Designing a nanobody against a putative tRNA adenosine deaminase-associated protein

The target is a putative tRNA adenosine deaminase-associated protein from Actinomycetota.

Target sequence: MTYFAAVVTRSGHRWRTAEADLTGCESLADLGDIVGDTVGDVRLLLIEQDDEYAAIVRLDAGDDEPRAFLTDGHSADAYPLAAVVAEELTEIGTDDLADDEDAPPAHDSAPFGDAGIVADLGTDADGLLALCEHEGTLPVDVLFAVCEKAGCGEAFEELRG

Starting nanobody, numbered sequentially along the chain: QVQLQESGGGLVQAGGSLRLSCAASGRTSGLLVVGWYRQAPGKERELVATINQLEKTKYADSVRGRFTIARDNAKNTVYLQMNSLNPEDTAVYYCNAVSFVYGSSDYESYWGQGTQVTVSS

Structure prediction before any mutation:
């Protein structure tokens, strides 16, 4: 099971990128710890797997809890890493009050989580959702677009490509 | 803003080949994905193939193995090689580019004028 994972951190005016090893991460808090072990006022964990989904986990200096966003909620049904990201994003399980056979599944293909997660870095919630919904974009394109707007697109491209 | 100029369409016999070109000009530094879509009469526009900045490609199932997308960064041009054409490939083919602009939260999608591909039986 291979995935791409990178920590992207900003200190002052400089961005730093490095590949990350997520072995043993079983919760969003664990993913937050990966980012929390780095230095920077903005700290992101970017994940992409099999051209099926991408995820952003964020924990800035001084934040108590990580924020997360997942481009495709349905991937949490198939990918353990996506499921880890989605645990904190999922509504309390399927509700028996929604016994209607038309009730949506716990994970659908819509983007999932904090769509405003990088609004201060140049991609607001509407922009992030539009990227995820465009048929012609791959999950990695979402990550690249976010990084480009934030000012670290060249560093991301060099690491990923 | 970005302008897209398609070329290479035409009439071809079933089993034949065509090569479409999409030349991009203007502010191309924000281009994220370039690709081809097609629309047959009475149908919705559908994705045919895309290529991103990492040269990763995506194909509709109906064209996989027959069509190949590639780009030439020196010419800011994306090509669609279409082999083993059949009458069901008859459509107007549109180039599309997805782009963002520095200093804006918006993403823009640009379309060419379209080029007709007609495959006769």
């Amino acid at each position: 099971m291979t995935y791409f994972a990178a920590v992207v951190t900003r200190s002052g005016h400089r961005w730093r990128t490095a590949e990350a090893d997520l072995t043993g991460c079983e919760s969003l808090a664990d993913l937050g710890d990966i980012v929390g072990d780095t230095v920077g006022d903005v700290r992101l964990l970017l994940i992409e797997q099999d051209d099926e989904y991408a995820a952003i986990v964020r924990l800035d200096a001084g934040d108590d809890e990580p924020r997360a966003f997942l481009t495709d909620g349905h991937s949490a049904d198939a990918y353990p890493l996506a499921a880890v990201v989605a645990e904190e994003l999922t509504e309390i399980g399927t509700d028996d009050l929604a016994d209607d056979e038309d009730a949506p599944p716990a994970h659908d293909s819509a983007p999932f989580g904090d769509a405003g997660i990088v609004a201060d870095l140049g991609t607001d919630a509407d922009g992030l959702l539009a990227l995820c919904e465009h048929e012609g974009t791959l999950p990695v394109d979402v990550l690249f677009a976010v990084c480009e707007k934030a000012g670290c697109g060249e560093a991301f491209e060099e690491l990923r490509g | 803003q970005v302008q897209l100029q398609e070329s290479g369409g035409g009439l071809v016999q079933a089993g034949g080949s065509l090569r479409l070109s999409c030349a991009a000009s203007g502010r191309t530094s924000g281009l994220l994905v370039v690709g081809w879509y097609r629309q047959a009469p009475g149908k919705e526009r559908e994705l045919v193939a895309t290529i991103n900045q990492l040269e990763k490609t995506k194909y509709a199932d109906s064209v996989r193995g027959r069509f190949t997308i590639a780009r030439d960064n020196a010419k800011n041009t994306v090509y669609l090689q279409m082999n083993s054409l059949n009458p069901e490939d008859t459509a107007v083919y549109y180039c599309n580019a997805v782009s963002f602009v520095y200093g804006s939260s918006d993403y823009e999608s640009y379309w060419g004028q379209g080029t007709q591909v007609t495959v006769s039986s």

All structures and effects on binding here are computed predictions, not measurements.

Round 1. The edits V101Y and Y102H in the binder's CDR3 leave predicted binding about the same. Position 101 only grazes target K149, whether as valine or tyrosine. Binder Y102 hydrogen-bonds to target E148 and rests against it, while the shorter histidine hardly reaches it. That bond appears dispensable, although the paired edit could mask a cost. The starting design stays.

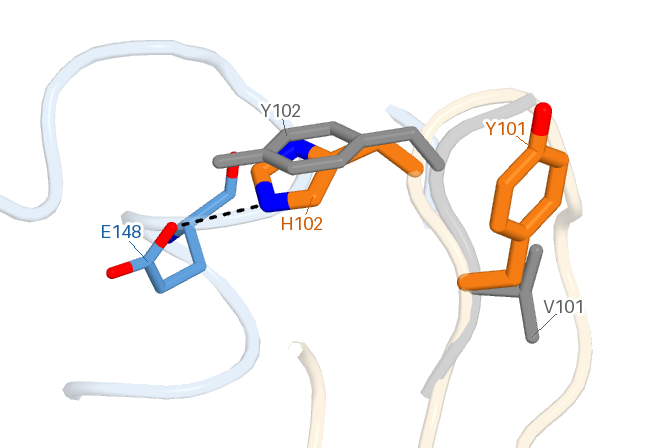
Binder edits V101Y and Y102H with target E148, showing old side chains in gray, new ones in orange and the target in blue. Only one of the repeated predictions is pictured each time, with dashes for its possible hydrogen bonds; the discussion ignores those that don't recur across predictions.

Round 2. With Y107F in CDR3, predicted affinity is essentially unchanged. The tyrosine hydrogen-bonds to target T123 and lies against T123, G127, L131 and A145. Phenylalanine lacks the hydroxyl and settles on target A130 and L131, suggesting that a ring can serve here without the hydrogen bond. The edit is not kept.

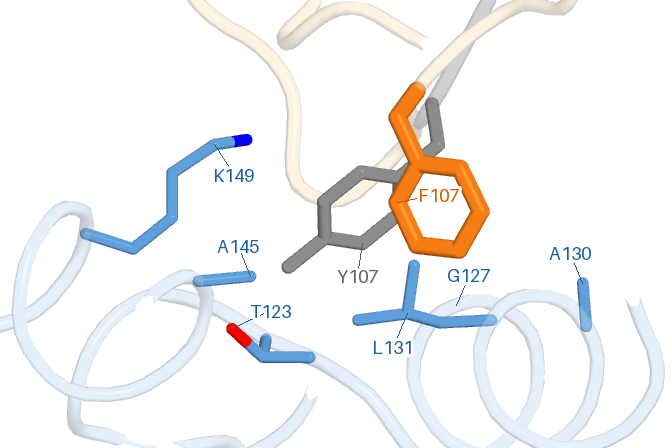
Binder edit Y107F with target T123, G127, A130, L131 and A145.

Round 3. Pairing L32D in CDR1 with F100L in CDR3 makes little difference to the modelled interaction. Binder L32 touches target D141, F144 and A145, but aspartate retains only F144. Binder position 100 moves from target A145, E148 and K149 to L131, T137 and D141, while binder V33 and V98 lose contacts. Gains and losses may cancel, and neither edit is carried forward.

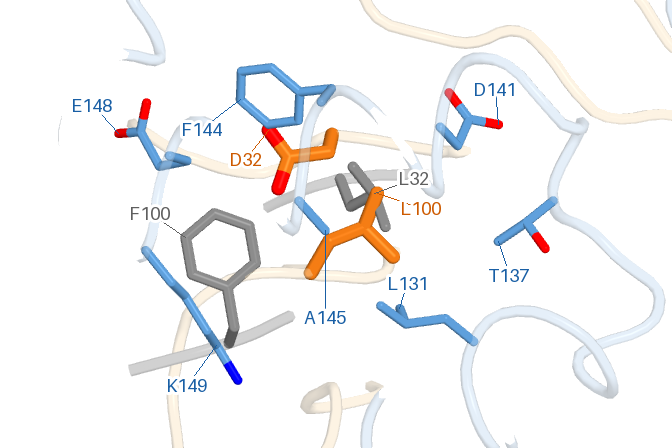
Binder edits L32D and F100L with target L131, T137, D141, F144, A145, E148 and K149.

Round 4. Predicted binding holds steady after Q53I in CDR2. Glutamine and isoleucine both lean on target F144, so this contact seems not to need the polar amide. The starting design remains the best so far.

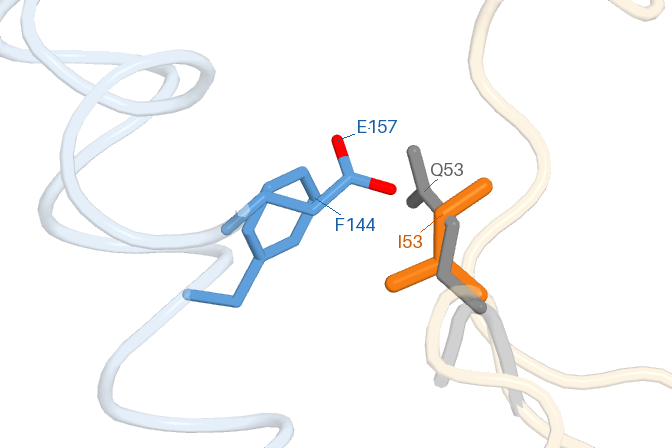
Binder edit Q53I with target F144 and E157.

Round 5. N96I and F100W go into CDR3 together, and predicted affinity decreases sharply. Beforehand, binder N96 only brushes target H134, and binder F100 sits against target A145, E148 and K149. The variant cannot be placed reliably on the target, so there are no new contacts to interpret. Tryptophan may be too bulky, or isoleucine may disturb the base of the loop. Both are dropped.

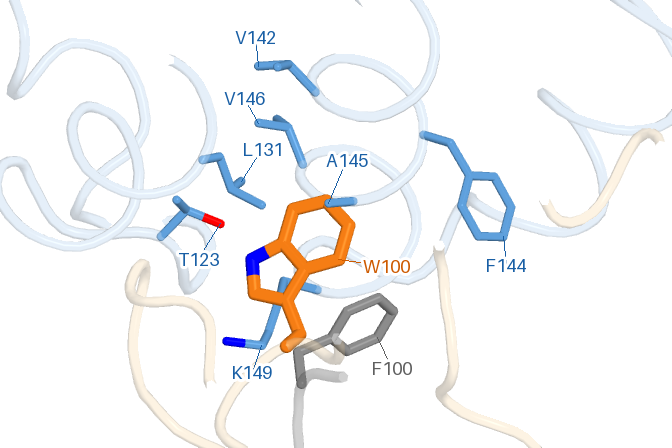
Binder edit F100W, laid onto the earlier design's pose, with target T123, L131, F144, A145 and K149.

Round 6. With L54Y and K56Y in CDR2, the modelled interaction gets much weaker. Binder position 54 leaves target V140 for F144 and E157, and hydrogen-bonds to E148. Binder K56 has a salt bridge to target D51 and touches L138, whereas Y56 meets target V140 and hydrogen-bonds to R160. Losing the salt bridge may outweigh both the new bonds and the relief of having no positive charge beside R160, but this round cannot separate the edits. Neither is kept.

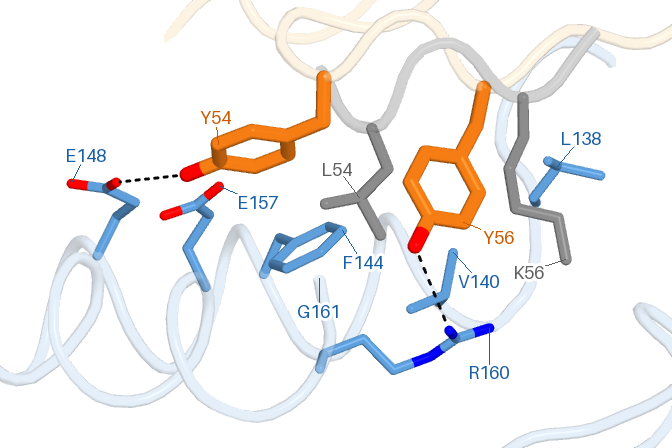
Binder edits L54Y and K56Y with target L138, V140, F144, E148, E157 and R160.

Round 7. L32M in CDR1 has no clear effect on predicted affinity. Methionine preserves leucine's contacts with target D141 and A145 but gives up F144, which binder F100 picks up. The two hydrophobic side chains look interchangeable, and leucine stays.

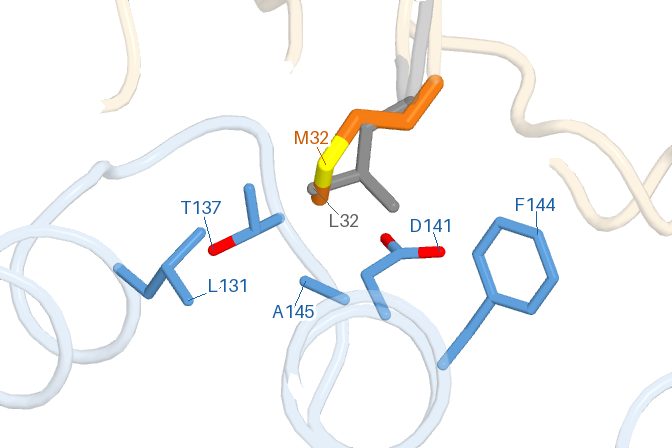
Binder edit L32M with target D141, F144 and A145.

Round 8. After S105K in CDR3, predicted binding is weaker. Serine sits against target D124, so a positive charge might seem a natural partner. Instead the nanobody adopts a different pose, with the lysine forming a salt bridge to target E88, touching R67 and hydrogen-bonding to the P66 backbone. A long side chain may fit the original site poorly. The edit is discarded.

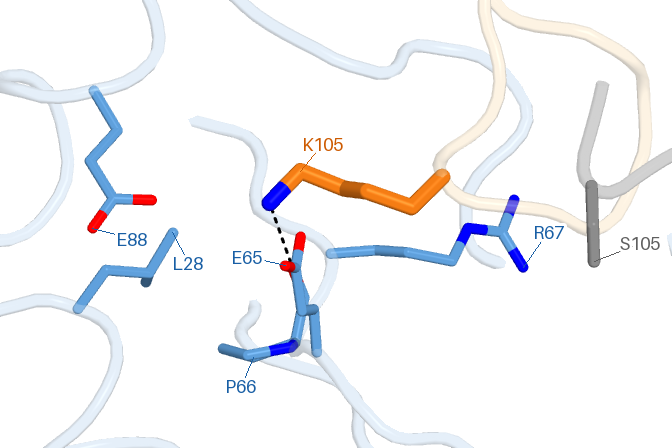
Binder edit S105K, with the old binder laid onto the new pose, near target P66, R67 and E88.

Round 9. The CDR3 edit V98N decreases predicted affinity. Asparagine touches target H134 just as valine does, but binder V33 loses target T137 and binder T50 loses target G136. A small polar amide is costly to remove from water and probably suits this spot less well than a nonpolar surface does. Valine is retained.

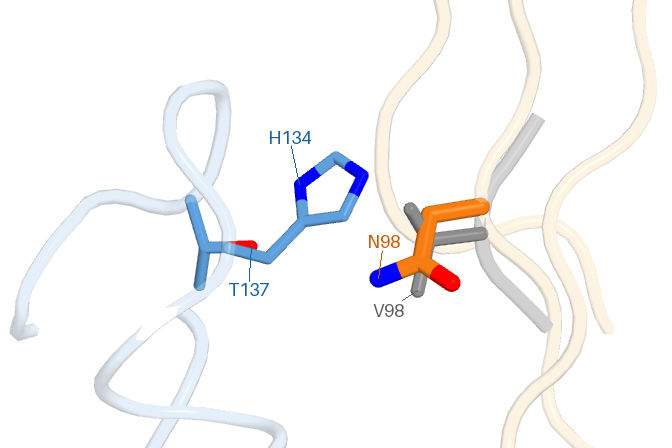
Binder edit V98N with target H134 and T137.

Round 10. L54Y alone leaves the modelled interaction about as strong as before. Tyrosine rests on target V140 like leucine, and binder Q53 gains a hydrogen bond to target E157. The large loss in round 6 therefore probably comes from K56Y, by itself or in combination with L54Y. The starting design is still the best so far.

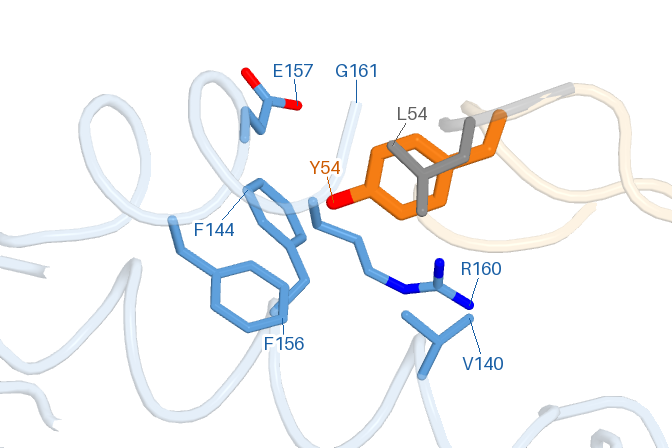
Binder edit L54Y with target V140, F144, E157 and R160.

Round 11. With V98F in CDR3, predicted binding is stronger. Valine reaches only target H134, while phenylalanine spans L131, H134 and T137. Covering this patch with a broad hydrophobic ring is the likely benefit, perhaps helped by a new hydrogen bond from binder S109 to target H134. Some contacts are lost, including the bond between binder Y107 and target T123. This variant becomes the best design so far.

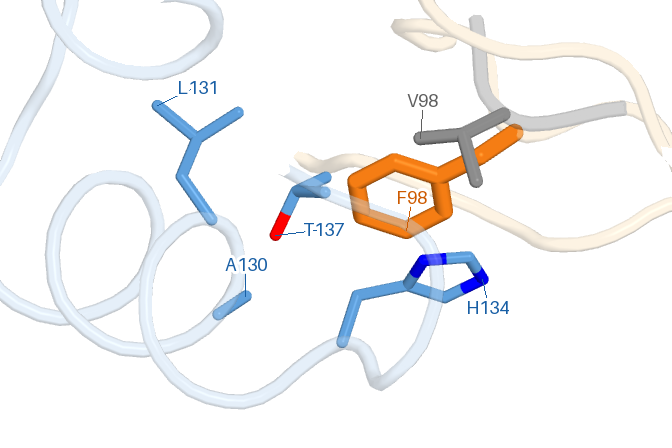
Binder edit V98F with target A130, L131, H134 and T137.

Round 12. F100I and Y107F are added to that design, and predicted affinity increases. With F98 present, binder F100 touches only target K149, and binder Y107 only target L131. Now I100 reaches target E148 as well, and F107 nestles among target T123, G127, L131, A145 and K149. Binder Y102 and S105 gain hydrogen bonds to target E148 and the G122 backbone, respectively, though binder S109 loses its bond. Y107F is neutral in round 2, so the residues at 98 and 100 may change how its ring fits, but neither edit can be credited alone. Both join V98F in the best design so far.

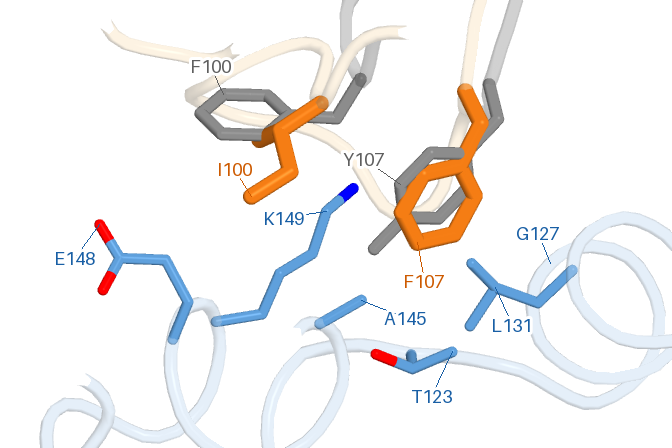
Binder edits F100I and Y107F with target T123, G127, L131, A145, E148 and K149.

Round 13. Q53F in CDR2 brings no real change in predicted binding. The ring keeps glutamine's contact with target F144 and extends to D141 and E157. Those added partners are acidic and may offer a hydrophobic ring little. The edit is left out.

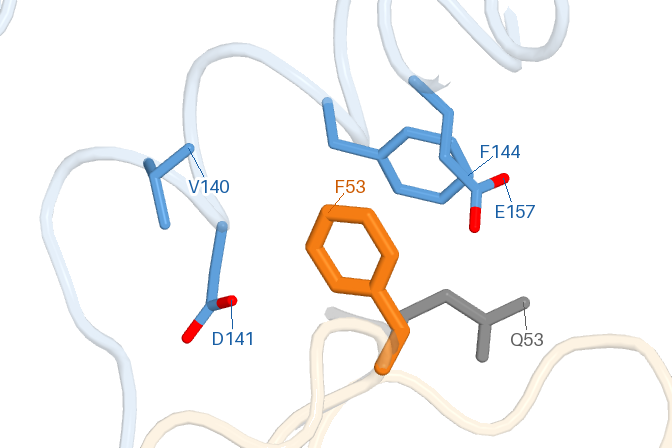
Binder edit Q53F with target V140, D141, F144 and E157.

Round 14. The modelled interaction stays level with S104T in CDR3. Both residues hydrogen-bond to target K149 through their own backbone, which probably explains why an extra methyl group matters so little. Serine stays.

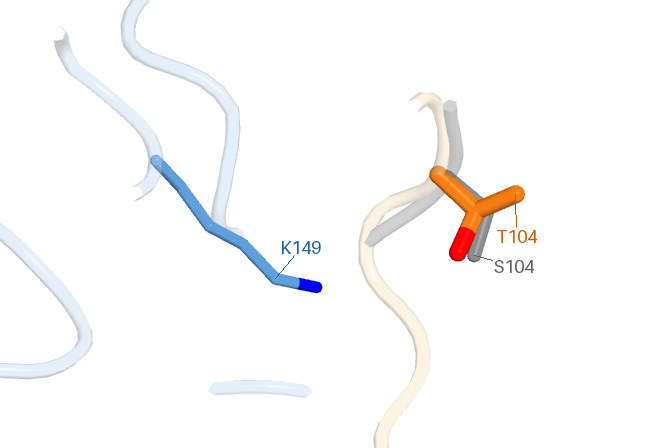
Binder edit S104T with target K149.

Round 15. F98Y gives about the same predicted affinity as the best design so far. Tyrosine holds on to target H134 and T137 but loses L131, and binder Q53 slips off target F144. The shared ring seems to be the useful feature, with the hydroxyl merely tolerated. Phenylalanine is retained.

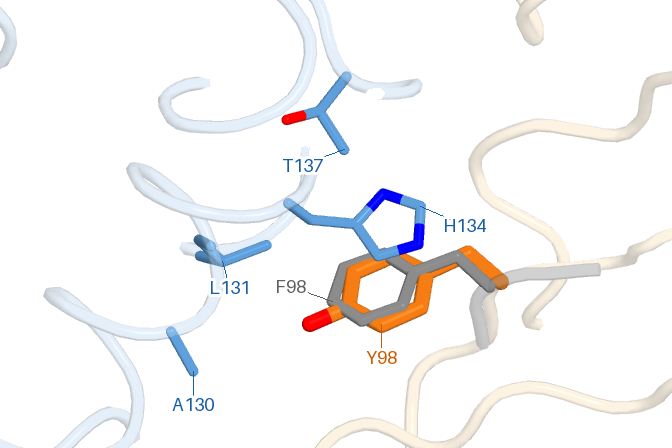
Binder edit F98Y with target A130, L131, H134 and T137.

Round 16. Following D106E in CDR3, predicted binding is much as it was. The hydrogen bond to target K149 again comes from the binder's backbone, and it survives the longer acidic side chain. The edit is not adopted.

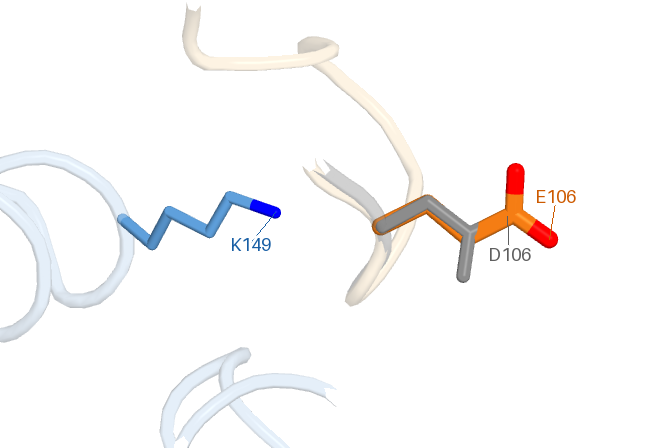
Binder edit D106E with target K149.

Round 17. F107K makes the modelled interaction weaker. Phenylalanine lies against target T123, G127, L131, A145 and K149, whereas lysine finds no stable partner. Binder S104 and S105 also lose hydrogen bonds to target K149 and G122, respectively. The ring plausibly anchors this stretch of CDR3, a job ill suited to a flexible positive side chain near target K149. Phenylalanine stays.

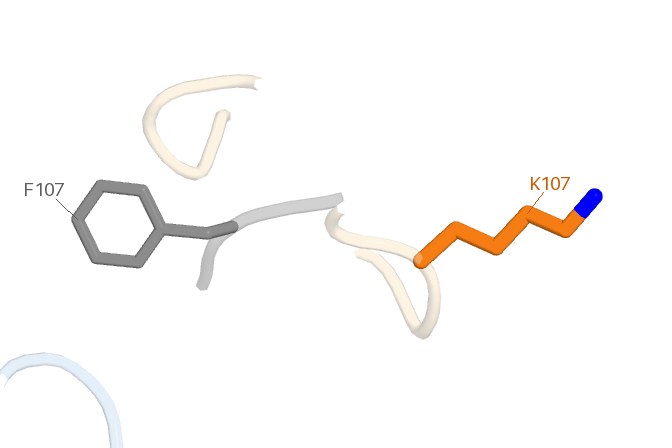
Binder edit F107K, with the old binder laid onto the new pose and no target residue close enough to draw.

Round 18. With Q53M in CDR2, predicted affinity shows no clear change. Methionine contacts target F144, as glutamine, isoleucine and phenylalanine all do, so this position seems largely indifferent to the chemistry tried. The edit is not kept.

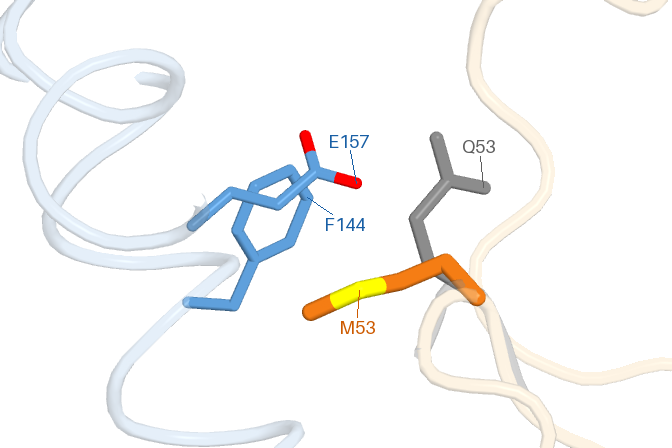
Binder edit Q53M with target F144 and E157.

The best design overall comes from round 12 and carries V98F, F100I and Y107F. Its predicted binding is much stronger than that of the starting nanobody, and its interface is modelled with confidence.

Final sequence: QVQLQESGGGLVQAGGSLRLSCAASGRTSGLLVVGWYRQAPGKERELVATINQLEKTKYADSVRGRFTIARDNAKNTVYLQMNSLNPEDTAVYYCNAFSIVYGSSDFESYWGQGTQVTVSS

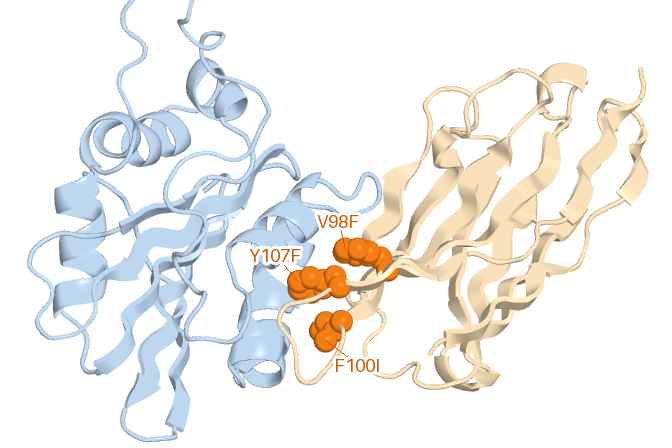
The whole final complex, with the target in pale blue, the binder in pale orange and the side chains changed by V98F, F100I and Y107F as orange spheres.

Against this target, the predictions favor hydrophobic CDR3 side chains on the surface around target L131 and A145. Binder position 98 does best with an aromatic ring, phenylalanine or tyrosine, against target H134 and T137. Alongside F98, the favored pair is isoleucine at 100, beside target E148 and K149, and phenylalanine at 107, among target T123, L131 and A145. The backbone of binder residues 104 to 106 supplies hydrogen bonds to target K149, and conservative edits at 104 and 106 make little difference.

Outside CDR3, the predictions favor keeping binder K56, which pairs with target D51. Binder N52 and K58 hydrogen-bond to target D141 and the E135 backbone, though neither is tested by an edit. Binder positions 32, 53 and 54 accept other side chains without a predicted gain. The changes to avoid are asparagine at 98, lysine at 105 or 107, and the combinations of N96I with F100W and L54Y with K56Y.